A binder for this site has to cover scattered hydrophobic side chains while satisfying the charges, amides and backbone groups around them. The surface is made of strands, loops and a short helical stretch on an AdoMet activation domain-containing protein from an Ignavibacteriales bacterium. All structures here are computed, and each gain or loss in binding reflects how a model rates that variant's interface, not a measurement.

Target sequence: MDSIISLKQSILKDFQIDYNDCSINENKIIELLGYNDDTVPETVEESVKYILNELPGKVKLHSGYKIFNPRKVILDNNKFIIDNRLFNCGKIIYSSLKKSESISFLVASIGKEIENWSRHFMDNNEMLKGYLIDKIASELVEQLADKTEKFLEDDLEEIELKATNRYSPGYCGWSVSDQQNLFSLLPSMFCGVSVNSDSLMTPIKSVSAVIGVGKQVEKKDYQCSICDIDFCYKRERNA

Starting nanobody: DVQLVESGGGLVQPGGSLRLSCAASESDFSSYNMAWYRQGPGEQRELVAVISPDGETAYADSVKGRFTISRDNAKNMVYLLMSNLRPEDTAVYYCNRDSDGPWGQGTQVTVSS

The predicted pose of the binder on its target:
């Protein structure tokens, strides 16, 4: 199977993901909340069970990726360029991307209804439920991104290509302002996601990322030890 | 309307040099990234070099170290100095400021002994 030659055009795919393919259960949530072997308050257990029972009806799992035609991509000088859109990703991200033959964008969203649901509880002074929904939503969109990344990797394997780790605007020393450039190269409302004037995604529980693609790339441990960000979700989730 | 006119192409021997020019008709030229693309015989158009408004540059691996992109914002000009030319550099060369913009006729570069 021809790897780089078969990418004469960009590849665009999107998916509706079955909620049941995600691993969100009571034990996982208790762990995310930081309870060890300690007694979990009854109100917390009851709230988690309630939320998990209602959760499938509150989310719409939509994700996808675009693999760019390598002829449109340049990696050079701590940045990458797609067509004439320049992305100042910085040394940390560039070091992982620099052997790539092309770039892929990845987008994942769990929809807007879940953030309205959390806000409903906050507005009605049910702060625990509002907080729990927000925590669960963040974990769920990351799991959706993980699944979507696996789909990308499977497609790449069929043409003998590999992928780097995923990196997002606003992390690892990369300005969030490049979010505008990222979405300018995707179809309007890709995976139901748009970007506001502050470069923030709507729905809030969404992920955007770039992934290097090529024969000589590999996944590595995130290099959080040289990253200047004091607090980073990748460092927390992967630690 | 933005018009981009490429010039400076020609026939050159391997190892030779050429300087391509791109003239822009719009006074807002200085606010855009500018790029050179090329399209070889039977090939798709490919990105060769980019230069930002502030002069930051990037090059495809196939031309890095041999080609130099530059700009003159006062004259609305973008240049591509091509050195140590090889037969595989044979192509029509285009400049553009937008990936979706209309393309000009380009300028032909032929590297042949």
């Amino acid at each position: 199977m021809d790897s780089i030659i078969s990418l004469k055009q960009s590849i665009l795919k999107d998916f509706q993901i079955d909620y049941n393919d995600c691993s969100i259960n009571e034990n996982k949530i208790i762990e995310l909340l930081g309870y060890n072997d300690d007694t979990v308050p009854e109100t917390v257990e009851e709230s988690v069970k309630y939320i998990l029972n209602e959760l499938p009806g509150k989310v719409k799992l939509h994700s996808g990726y675009k693999i760019f035609n390598p002829r449109k991509v340049i990696l050079d000088n701590n940045k990458f360029i797609i067509d004439n859109r320049l992305f100042n990703c910085g040394k940390i991200i560039y070091s992982s991307l620099k052997k790539s033959e092309s770039i892929s964008f990845l987008v994942a969203s769990i929809g807007k209804e879940i953030e309205n649901w959390s806000r409903h509880f906050m507005d009605n002074n049910e702060m625990l439920k509002g907080y729990l929904i927000d925590k669960i939503a963040s974990e769920l969109v990351e799991q959706l991104a993980d699944k979507t990344e696996k789909f990308l990797e499977d497609d790449l394997e069929e043409i003998e290509l590999k992928a780097t780790n995923r990196y997002s605007p606003g992390y690892c020393g990369w300005s969030v302002s490049d979010q505008q450039n990222l979405f300018s190269l995707l179809p309007s409302m890709f995976c139901g996601v748009s970007v506001n004037s502050d470069s923030l995604m709507t729905p809030i529980k969404s992920v955007s990322a770039v992934i290097g693609v090529g024969k000589q790339v590999e996944k590595k441990d995130y290099q959080c030890s040289i990253c200047d960000i004091d607090f980073c979700y990748k460092r927390e989730r992967n630690a | 309307d933005v018009q981009l006119v490429e010039s400076g192409g020609g026939l050159v021997q391997p190892g030779g040099s050429l300087r391509l020019s791109c003239a822009a008709s719009e006074s807002d030229f200085s606010s855009y990234n500018m790029a050179w693309y090329r399209q070889g015989p039977g090939e798709q158009r490919e990105l060769v070099a980019v230069i930002s408004p502030d002069g930051e540059t990037a090059y495809a691996d196939s031309v890095k170290g041999r080609f130099t992109i530059s700009r003159d914002n006062a004259k609305n000009m973008v240049y591509l100095l091509m050195s140590n030319l090889r037969p595989e550099d044979t192509a029509v060369y285009y400049c553009n400021r937008d990936s979706d913009g209309p393309w000009g006729q380009g300028t032909q570069v032929t590297v042949s002994s």

Numbering is sequential along each chain, with no antibody scheme applied. At the start, the binder's framework residues Gln44, Glu46 and Leu47 meet the target around Arg71, while Ala60 rests on target Ile74 and Lys64 pairs with target Asp76. CDR2 lies over target Asp76 and Ile81, and CDR1 and CDR3 reach the loop carrying target Asp83 and Asn84. Every change below is in the binder.

## Round 1

With R97S in CDR3, predicted binding is essentially unchanged. Arg97 hydrogen-bonds to target Asn84 through its backbone, and serine does the same, so the long, charged side chain appears dispensable. The starting design remains the running best.

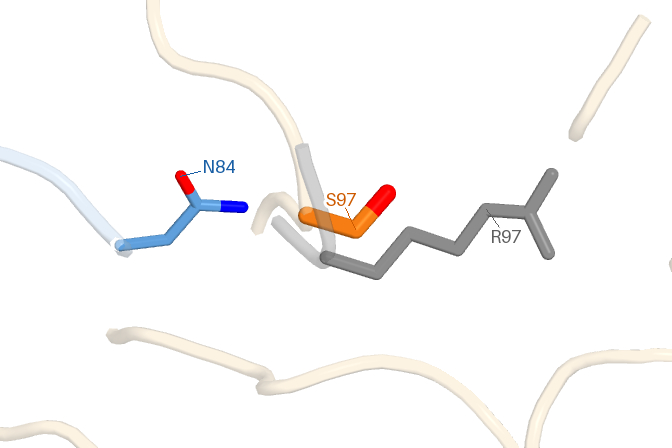
R97S beside target Asn84, with the old side chain in gray, the new one in orange and the target in blue. In every panel, a dashed line is a polar contact in that particular model; the description keeps to bonds found in a majority of the models.

## Round 2

T57Y in CDR2 and R97I in CDR3 give a better predicted binder, and both are carried forward. Thr57 only grazes the target, whereas Tyr57 makes a backbone hydrogen bond to target Asn77. Ile97 keeps the backbone bond to Asn84. A closer seating of CDR2 may explain the gain, though the changes are not tested separately.

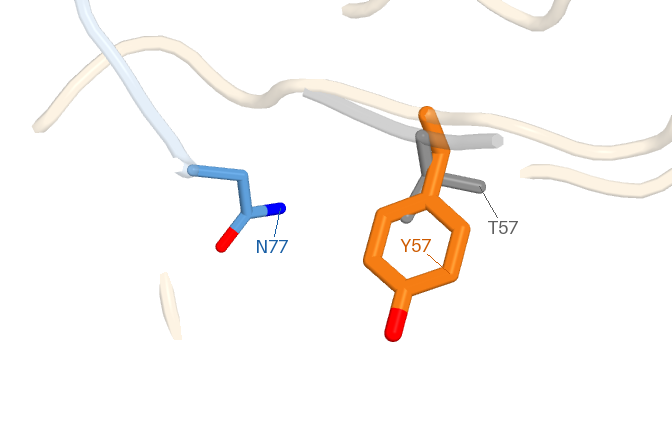
T57Y near target Asn77.

## Round 3

V50I and Y57R in CDR2, with I97A in CDR3, are favored by the calculation and enter the running best. The larger Ile50 keeps valine's contact with target Ile81 and also reaches Asn84. Arg57 loses the bond to Asn77, while Ala97 retains the one to Asn84.

Elsewhere, binder Glu56 gains a salt bridge with target Lys79, Ser99 gains a backbone bond to Asn84, and Leu47 trades contact with Asp83 for Ile81. These gains plausibly outweigh the loss at position 57.

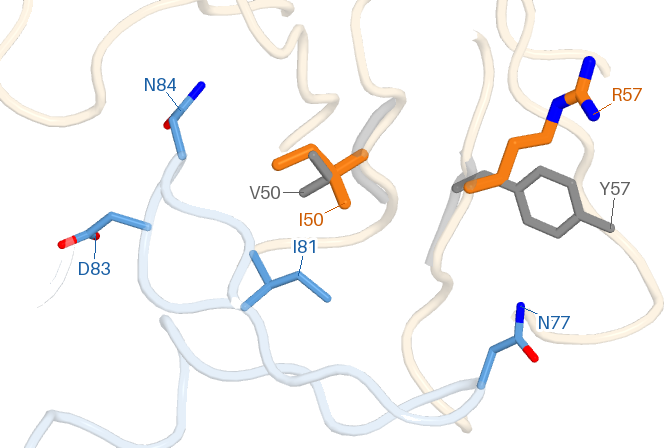
V50I and Y57R among target Asn77, Ile81, Asp83 and Asn84.

## Round 4

For I50D in CDR2 with S99N in CDR3, the predicted effect is strongly negative. The model cannot place this variant reliably, so any explanation rests on the old contacts. Aspartate would put a charge against hydrophobic target Ile81, and asparagine could disturb Ser99's hydrogen bond to Asp83. Neither change is kept.

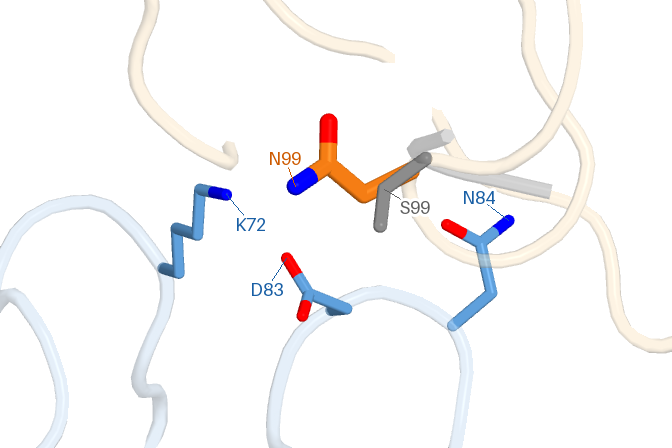
S99N overlaid on the earlier design's pose, near target Lys72, Asp83 and Asn84.

## Round 5

Y59H in CDR2, with N96Y and A97S in CDR3, sharply reduces predicted binding and is dropped. No dependable complex emerges. In the running best, the backbone of Tyr59 bonds to target Asp76, and those of Asn96 and Ala97 to Asn84. Serine was tolerated at 97 in round 1, so suspicion falls more on His59 or the bulky Tyr96.

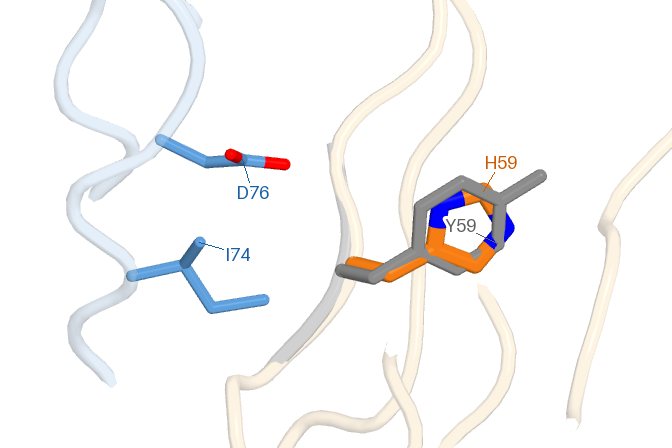
Y59H overlaid on the earlier design's pose, near target Ile74 and Asp76.

## Round 6

The modelled interaction gets much weaker with N33Q in CDR1, Y59L in CDR2 and D98Q in CDR3, and the running best stands. The binding geometry becomes uncertain. Asn33's side chain hydrogen-bonds to the backbone of target Asn84, and glutamine's extra methylene could misplace that amide. Leu59 alters a residue bonded to Asp76 and Gln98 one at the edge of Asn84, so the cause stays open.

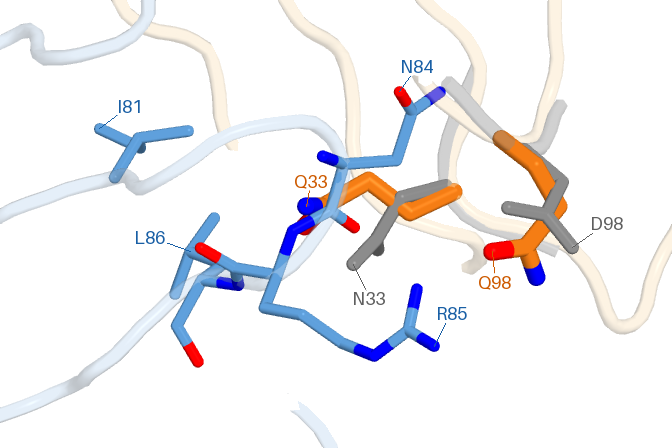
N33Q and D98Q overlaid on the earlier design's pose, near target Ile81, Asn84, Arg85 and Leu86.

## Round 7

N33H and A35W in CDR1, with D98S in CDR3, make a far poorer predicted binder, which is set aside. Without a trustworthy pose, crowding is only an inference: Ala35 just brushes target Asn84, and tryptophan may not fit there. Histidine may also fail to reproduce Asn33's bond to that residue's backbone.

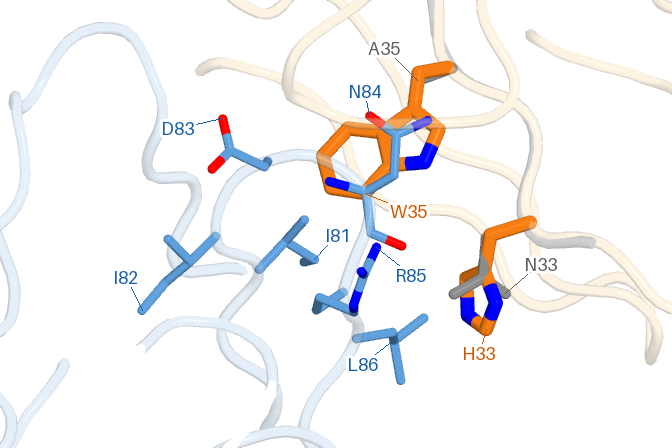
N33H and A35W overlaid on the earlier design's pose, against the target stretch from Ile81 to Leu86.

## Round 8

S52Y and Y59F, both in CDR2, are heavily disfavored by the calculation and are not retained. The model finds no convincing placement. Ser52 lies at the fringe of target Leu86, where an aromatic ring could collide. Phe59 removes only a hydroxyl from a residue that bonds through its backbone, making Tyr52 the likelier, though unproven, cause.

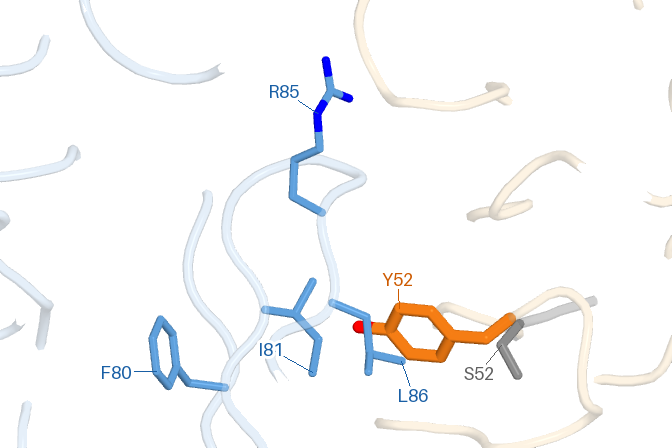
S52Y overlaid on the earlier design's pose, near target Phe80, Ile81, Arg85 and Leu86.

## Round 9

Under S52R in CDR2 and D98L in CDR3, predicted binding is greatly reduced, so the round 3 design continues. The docking is again unresolved. Ser52 and Asp98 only skim target Leu86 and Asn84, respectively, and such faint contacts do not explain the loss. Arginine may be too large at 52, or Asp98 may help shape CDR3.

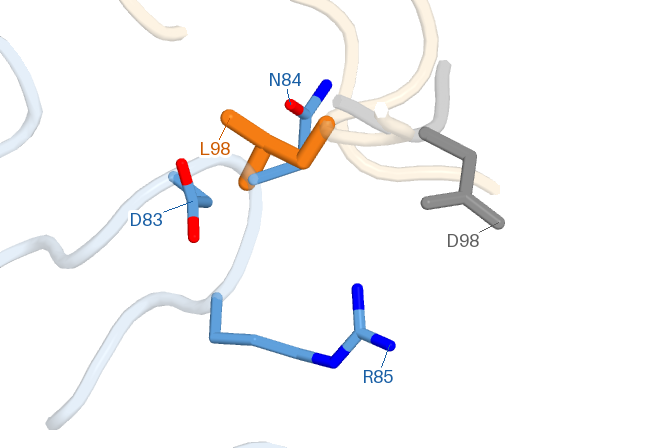
D98L overlaid on the earlier design's pose, near target Asp83, Asn84 and Arg85.

## Round 10

S99P in CDR3 improves predicted binding and joins the running best. Serine's hydrogen bonds to target Asp83 and Asn84 give way to proline packing against both. Asp83 now takes a hydrogen bond from framework Tyr37 and regains contact with Leu47, although the salt bridge from binder Glu56 to target Lys79 disappears. Proline may stiffen CDR3 in a shape that seats Asp83 against the framework.

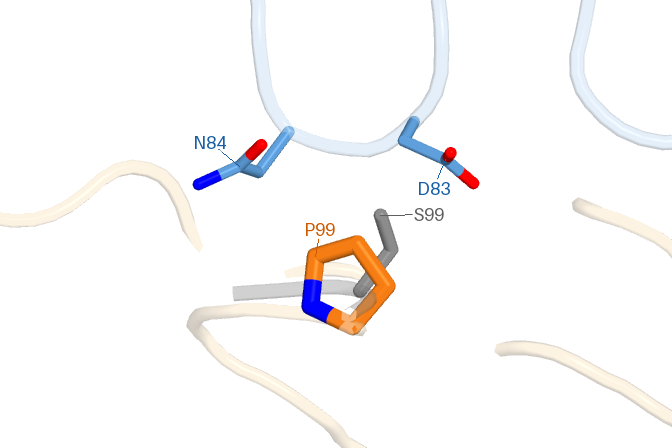
S99P beside target Asp83 and Asn84.

## Round 11

With I50V, R57Y and A58G in CDR2, the modelled interaction gets stronger, and all three are kept. Val50 packs against target Ile81 and Leu86, where isoleucine met Ile81 and Asn84. Unlike the loosely engaged arginine, Tyr57 makes backbone bonds to Asn77 and Lys79. Gly58 gives up alanine's packing on Asp76 and Ile81, perhaps letting the neighboring backbone approach more closely.

Binder Asn33 adds packing on Asn84 and Leu86, and Glu56 leaves Lys79 for a hydrogen bond to Asn88, while Pro99 loses its packing on Asn84. The gain belongs to the set as a whole.

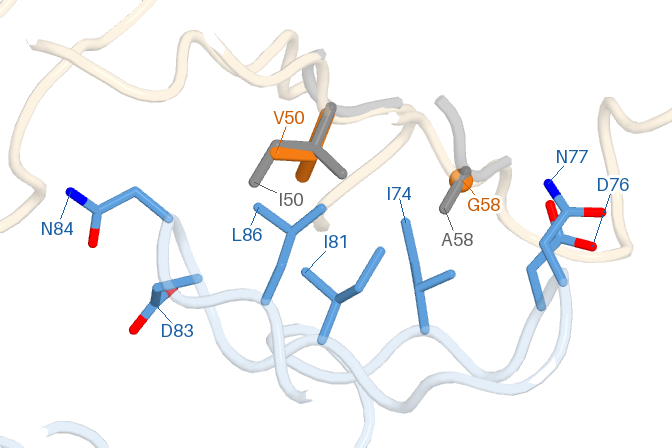
I50V and A58G among target Ile74, Asp76, Ile81, Asn84 and Leu86.

## Round 12

The predicted effect of Y57F and Y59M in CDR2 is about neutral, and the running best stays. Phe57 keeps the backbone bond to target Asn77 but not to Lys79, and Met59 preserves the one to Asp76. Neither tyrosine seems essential in this setting.

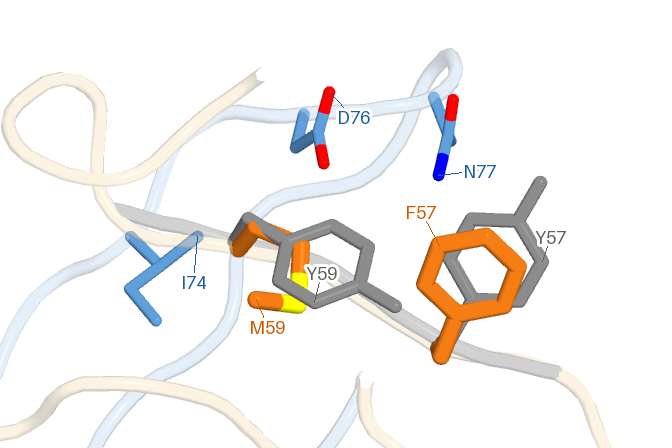
Y57F and Y59M near target Ile74, Asp76 and Asn77.

## Round 13

D28I in CDR1, with E56F and Y57T in CDR2, yields a poorer predicted binder and is discarded. Position 28 has no lasting target contact either way. Phe56 exchanges glutamate's hydrogen bond to target Asn88 for packing on Asn77, Lys79, Ile81 and Leu86, and Thr57 bonds to Asn77 but not Lys79. Binder Val50 loses Leu86, and Asn33 its packing on Asn84, so the new ring may displace useful contacts.

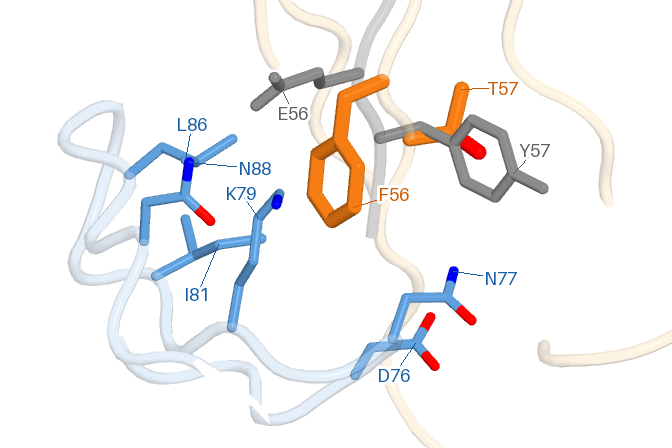
E56F and Y57T among target Asn77, Lys79, Ile81, Leu86 and Asn88.

## Round 14

N33Q in CDR1, with Y57D and Y59R in CDR2, is strongly disfavored by the calculation, and none is adopted. No reliable pose remains. Gln33 again risks the fit against target Asn84, while new charges at 57 and 59 could unsettle the backbone bonds to Asn77, Lys79 and Asp76.

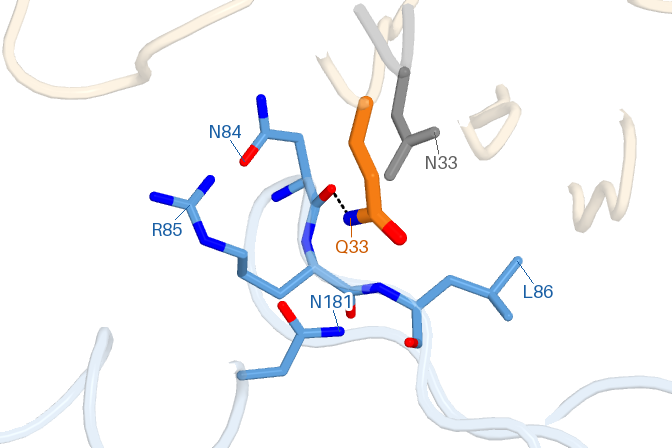
N33Q near target Asn84, Arg85, Leu86 and Asn181.

## What the target asks of a binder

The best design comes from round 11 and differs from the start by T57Y, A58G, R97A and S99P. It is a far better predicted binder, with a confidently modelled interface.

Final nanobody: DVQLVESGGGLVQPGGSLRLSCAASESDFSSYNMAWYRQGPGEQRELVAVISPDGEYGYADSVKGRFTISRDNAKNMVYLLMSNLRPEDTAVYYCNADPDGPWGQGTQVTVSS

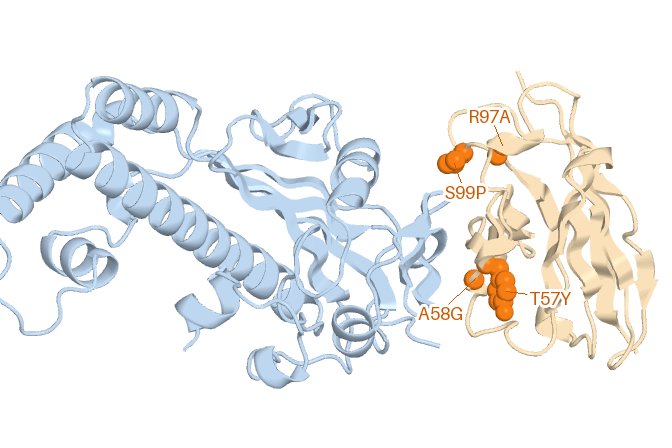
The whole final complex, with the target in pale blue, the binder in pale orange and side chains that differ from the start as orange spheres.

The predictions favor backbone hydrogen bonds from binder positions 57 and 59 to target Asn77 and Asp76, and from 97 to Asn84. Side chains can vary there: tyrosine or phenylalanine at 57, tyrosine or methionine at 59, and several kinds at 97. The favored design also has a branched hydrophobe at 50 over Ile81, glycine at 58, polar Glu56 toward Asn88, Asn33 against Asn84, and proline at 99 beside Asp83. Framework residues Tyr37, Gln44, Glu46, Leu47, Ala60 and Lys64 complete the interface but are never varied.

The predictions disfavor designs with a charge at 50, large side chains at 35, 52 or 96, phenylalanine at 56, or replacements for Asn33 or Asp98. Each of these appears only alongside other changes, so they are cautions rather than isolated effects.